The starting design is a 120-residue nanobody that sits against a largely helical face of its target, a bacterial SGNH hydrolase-type esterase domain-containing protein. Every structure and outcome here is computed, and no affinity has been measured.

Target sequence: MKKMKKIIIFGDSIAAGLFQGEVAHILDSYLSDALNSLGKTDFTITNLGKKGDSTTSCLERLNQLTKQEKTAEYVVMNVGINDAINQRNNQETYQKNLQQMIQQFRNSHIILVGPSYVDEKIKTQTVPKILIEYGKIAKKVAESMKVDFIDFYHYEKTFEDPSLYLQEDGLHPSKLGYHFLSTLIAQCIQIKEQQ

Starting nanobody: QVQLQESGGGLVQPGGSLRLSCAASGSSSIPVFMGWYRQDPGKGRELVALILSSGFAIYAGSVKGRFTISRDNAKNTVYLEMSSLKPEDTAVYYCNALVARRFSSFEEFWGQGTQVTVSS

Numbering is sequential along each chain, not by an antibody scheme. CDR1 lies against target F180, T183, L184 and Q187, and CDR2 covers target F159, L176, H179 and F180. CDR3 reaches target D148, Y155 and C188. Each candidate is compared with the parent, the best design so far.

What does S28->A/V32->I do, when binder S28 has no lasting contact and V32 rests against target F180, T183, L184 and Q187? The pair is predicted to weaken binding. A28 remains free and I32 keeps the same neighbours, so the contacts do not explain the loss.

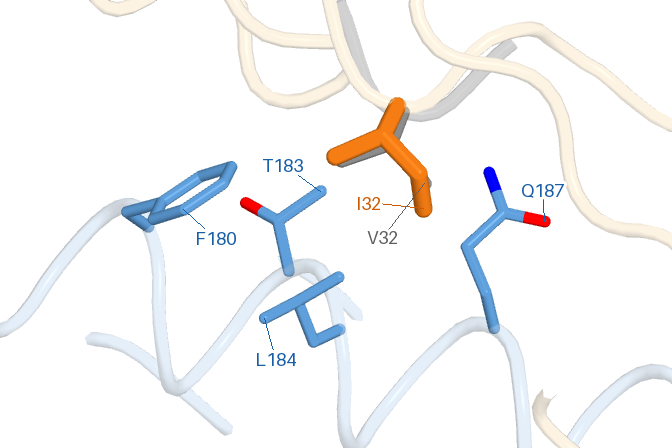
V32->I beside target F180, T183, L184 and Q187, with the old side chain gray, the new one orange and target residues blue. Throughout, dashed lines are the polar contacts of just the one model drawn; the discussion ignores those that don't recur across predictions.

How does I58->A/F106->L fare? Binder I58 touches target F159 and L176, while F106 lies against target Y155, L184, Q187 and C188 and hydrogen-bonds to Y155 through its backbone. Predicted affinity decreases. A58 only grazes L176, and L106 retains just the contact with Y155, without the bond. Lost packing or the lost bond could be responsible, but the substitutions cannot be separated.

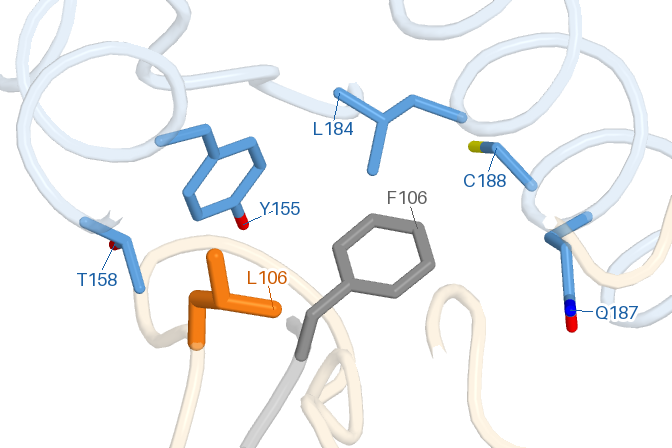
F106->L with target Y155, L184, Q187 and C188.

Binder S29 brushes target Q187, and binder S104 sits against target D148 and C188. What follows from S29->Q/S104->G? Predicted binding is stronger, and this candidate becomes the parent. Q29 hydrogen-bonds to target Q194, G104 lightly skims the surface, and binder F103 gains a backbone-to-backbone hydrogen bond with target F149. Glycine may let CDR3 approach that strand, though this pair alone cannot assign the credit.

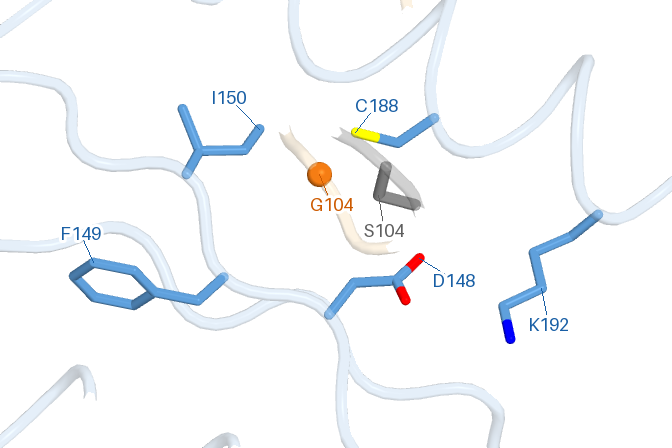
S104->G with target D148, F149, I150 and C188.

What happens with S54->Y, at a CDR2 serine that only grazes target S37 and H179? Predicted affinity decreases sharply. The tyrosine contacts target A34, S37 and H179 and hydrogen-bonds to H179. Elsewhere, however, binder F33 and Y37 lose their interactions with target T158, and binder F56 leaves target K175. Accommodating the ring probably disturbs the wider interface.

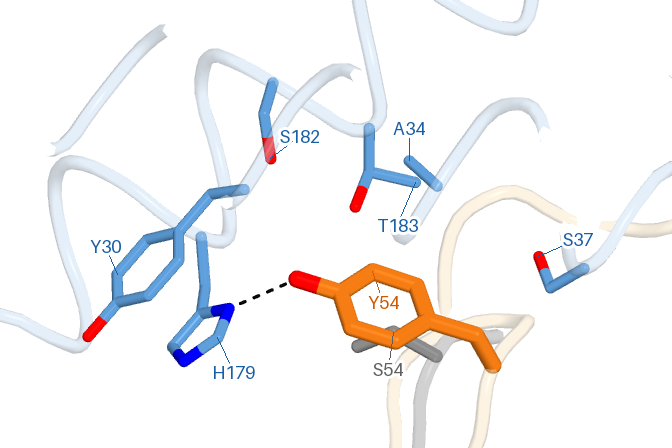
S54->Y with target A34, S37, H179 and T183.

Binder Q29 hydrogen-bonds to target Q194, so what does the reversal Q29->S do? Predicted binding is about the same, and the parent keeps Q29. Serine merely brushes target Q187 and Q190. The bond to Q194 thus seems dispensable, which points to S104->G as the source of the earlier gain.

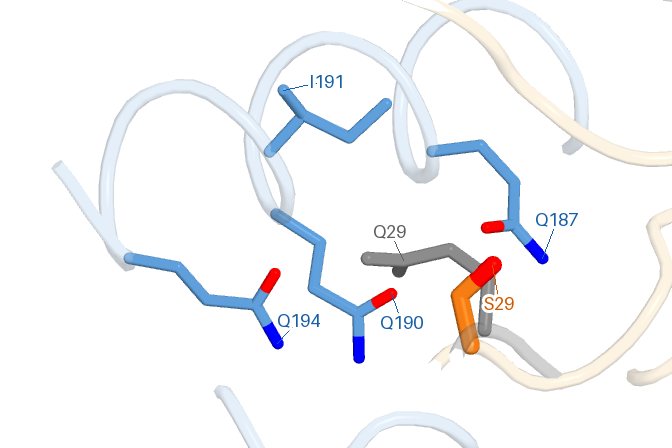
Q29->S with target Q187, Q190, I191 and Q194.

What is the effect of F106->G, when this CDR3 ring touches target I150, Y155, L184, Q187 and C188 and its backbone bonds to Y155? The candidate outperforms the parent in silico and replaces it. G106 keeps the backbone bond, and the nanobody shifts. Binder F33 now meets target F159, binder S53 hydrogen-bonds to target Q187, and binder S54 meets target A34, while binder Q29 and V32 give up some contacts. Removing the ring may allow a better overall fit that outweighs the local packing.

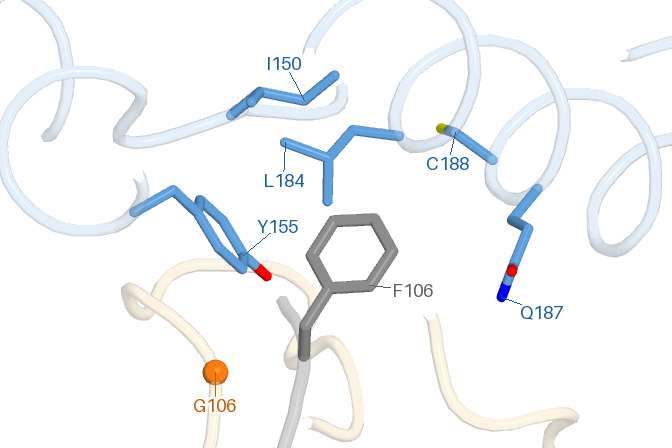
F106->G with target I150, Y155, L184, Q187 and C188.

Binder S54 now touches target A34 and hydrogen-bonds to target T183, while binder R102 forms a salt bridge with target D148 near the positive target K192. How does S54->T/R102->M compare? Predicted affinity is essentially unchanged, and the parent stays. Threonine preserves serine's interactions and also leans on T183, whereas M102 finds no lasting partner. Losing the salt bridge may be offset by relief from charge repulsion or by threonine's added contact.

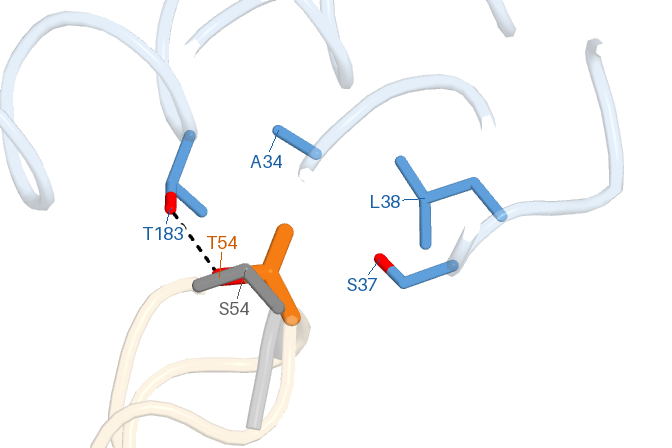
S54->T with target A34, S37, L38 and T183.

What comes of L50->I, at a CDR2 leucine resting on target F159? Predicted binding is weaker. I50 makes no steady contact, and binder F33 loses target T158. The two side chains are similarly hydrophobic, so shape is the likely cause: isoleucine branches nearer the backbone and seems unable to reach the ring as leucine does.

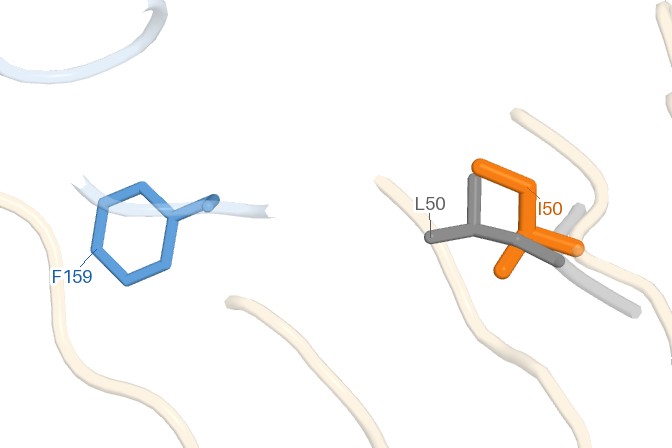
L50->I with target F159.

Binder I30 bonds through its backbone to target Q187, and binder L98 lies against target Y155 and F180. What does I30->V/L98->Y yield? It underperforms by a wide margin in silico. V30 keeps its bond. Y98 retains Y155 and hydrogen-bonds to target T158 but leaves F180, and binder G106 loses its bond to Y155. The contacts suggest that tyrosine displaces CDR3, although its effect is not isolated.

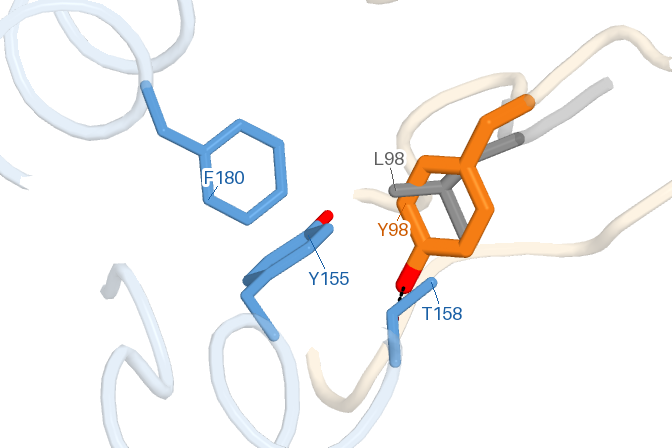
L98->Y with target Y155, T158 and F180.

How does the design respond to S105->R, where the CDR3 serine touches target H154? Predicted affinity holds roughly level, and the substitution is not carried forward. Arginine also rests against H154, though the bond from binder G106 to target Y155 disappears. This position appears to have room for a long side chain.

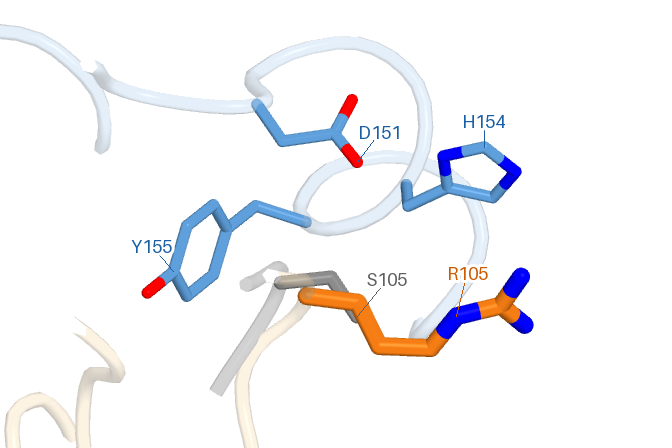
S105->R with target D151, H154 and Y155.

What about S54->Q/G106->I, given that binder S54 engages target A34 and T183 and the binder G106 backbone bonds to target Y155? Predicted binding is much weaker. Q54 hydrogen-bonds to target H179 instead of T183. I106 touches target H154 and Y155 without the backbone bond, and neighbouring CDR3 contacts rearrange. Added bulk at either small residue could be the cause.

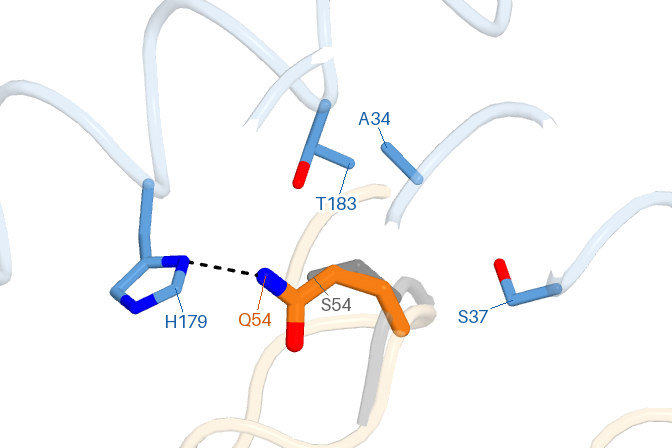
S54->Q with target A34, S37, H179 and T183.

Binder F103 rests against target E143, and binder S54 sits by target A34 and T183. Where does S54->R/F103->L lead? It is predicted to weaken binding greatly. The nanobody cannot be placed reliably, so there are no new contacts to interpret. Crowding by arginine would fit the earlier results at position 54, but remains a guess.

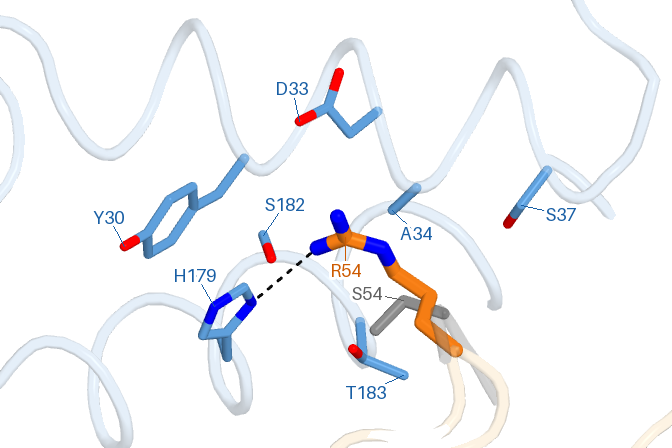
S54->R with target D33, A34, S37, H179 and T183.

What does V32->S/L50->F change, when binder V32 touches target F180 and L184 and binder L50 touches target F159? Predicted affinity decreases steeply. S32 exchanges its hydrophobic contacts for a hydrogen bond to target Q187, while F50 reaches both F159 and target L176. The bond may be poor compensation for uncovering a nonpolar patch, or the larger ring may fit badly.

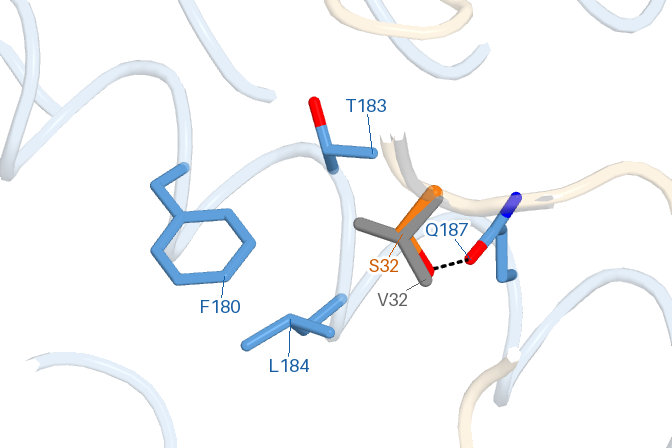
V32->S with target F180, T183, L184 and Q187.

In CDR2, L52 covers target H179, F180 and T183, and I58 meets target L176. How does L52->N/I58->W perform? It underperforms heavily in silico. N52 is left with a hydrogen bond to T183, and W58 spans target L164 and L176. Binder S53 and S54 lose their respective contacts with target Q187 and A34. A polar amide probably replaces leucine poorly beside F180, though tryptophan may also move the loop.

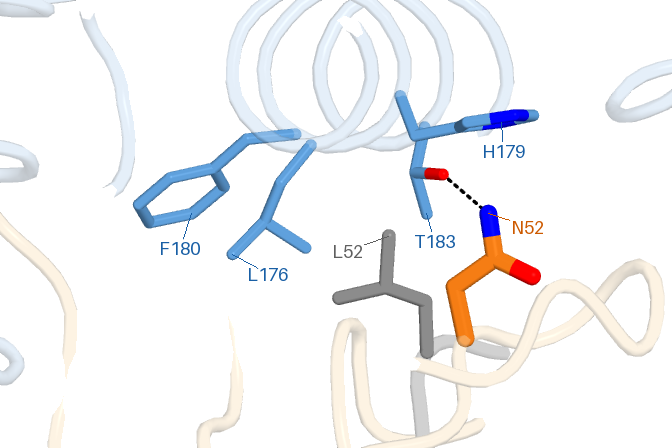
L52->N with target L176, H179, F180 and T183.

What results from S54->K/F103->I, replacing the binder serine at target A34 and T183 and the binder ring at target E143? Predicted binding is far weaker. No trustworthy arrangement of the complex emerges, so contacts offer no explanation. Lysine may be too long for the site, but the loss of phenylalanine could matter too.

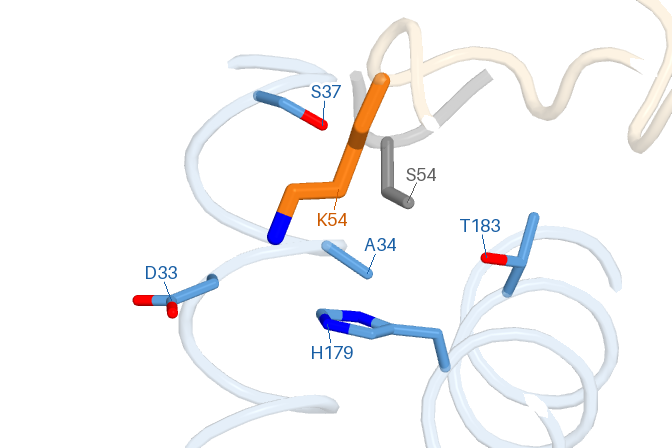
S54->K with target D33, A34, S37, H179 and T183.

Binder V32 contacts target F180 and L184, and binder L98 contacts target Y155 and F180. What does V32->L/L98->Y bring? There is a large decrease in predicted affinity. L32 keeps valine's partners and adds Y155. Y98 hydrogen-bonds to target H154 but leaves F180, and the backbones of binder R101 and G106 lose their bonds to Y155. Tyrosine again seems to unsettle CDR3, although it is again paired with another substitution.

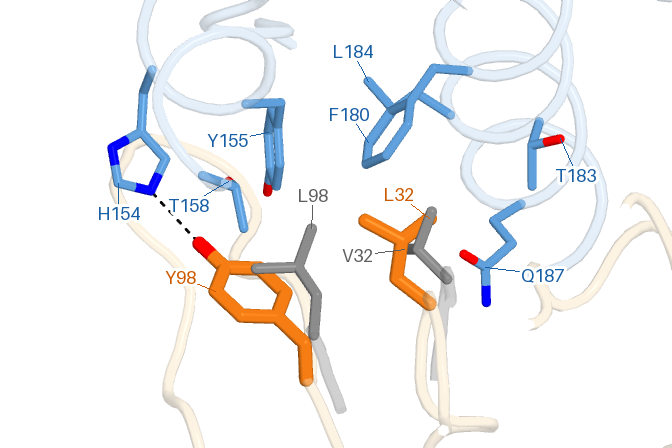
V32->L/L98->Y with target H154, Y155, F180 and L184.

How does S54->N/F56->L turn out, when binder S54 engages target A34 and T183 and binder F56 lies on target L176 and H179? The pair is predicted to weaken binding. N54 trades serine's contacts for a hydrogen bond to H179, while L56 keeps the same neighbours. The lost bond to T183 or leucine's smaller surface may account for the result.

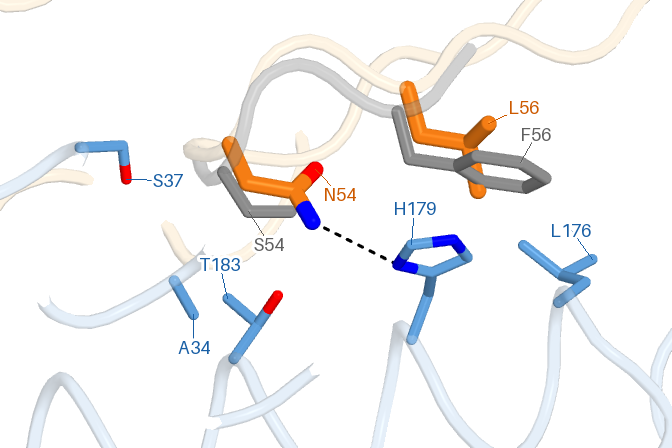
S54->N/F56->L with target A34, L176, H179 and T183.

The best design overall carries S29->Q/S104->G/F106->G. Its interface is modelled with confidence, and its predicted binding is much stronger than that of the starting design.

Final nanobody: QVQLQESGGGLVQPGGSLRLSCAASGSSQIPVFMGWYRQDPGKGRELVALILSSGFAIYAGSVKGRFTISRDNAKNTVYLEMSSLKPEDTAVYYCNALVARRFGSGEEFWGQGTQVTVSS

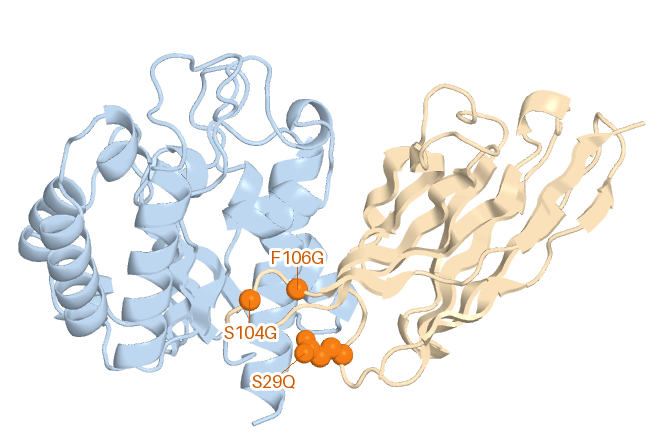
The whole final complex, with the target pale blue, the binder pale orange and the side chains that differ from the start as orange spheres.

Against this target, the predictions favor a closely fitted hydrophobic surface. Binder V32, F33, L50, L52, F56, I58 and L98 cover the patch around target Y155, F159, L176, F180 and L184. Leucine is preferred to isoleucine at binder position 50. Paired substitutions suggest, less firmly, keeping valine at 32, leucine at 52 and 98, phenylalanine at 56 and isoleucine at 58. Hydrogen bonds border this patch, from the binder I30 backbone and S53 to target Q187, from binder S54 to target T183, and from the CDR3 backbone to target Y155.

The predictions also favor glycine at binder positions 104 and 106 and a small hydroxyl side chain at 54, while 29, 102 and 105 appear more tolerant. They argue against bulk at 54 and against trading hydrophobic contact with target F180 for a new hydrogen bond. An added contact is best judged by what happens to the rest of the interface.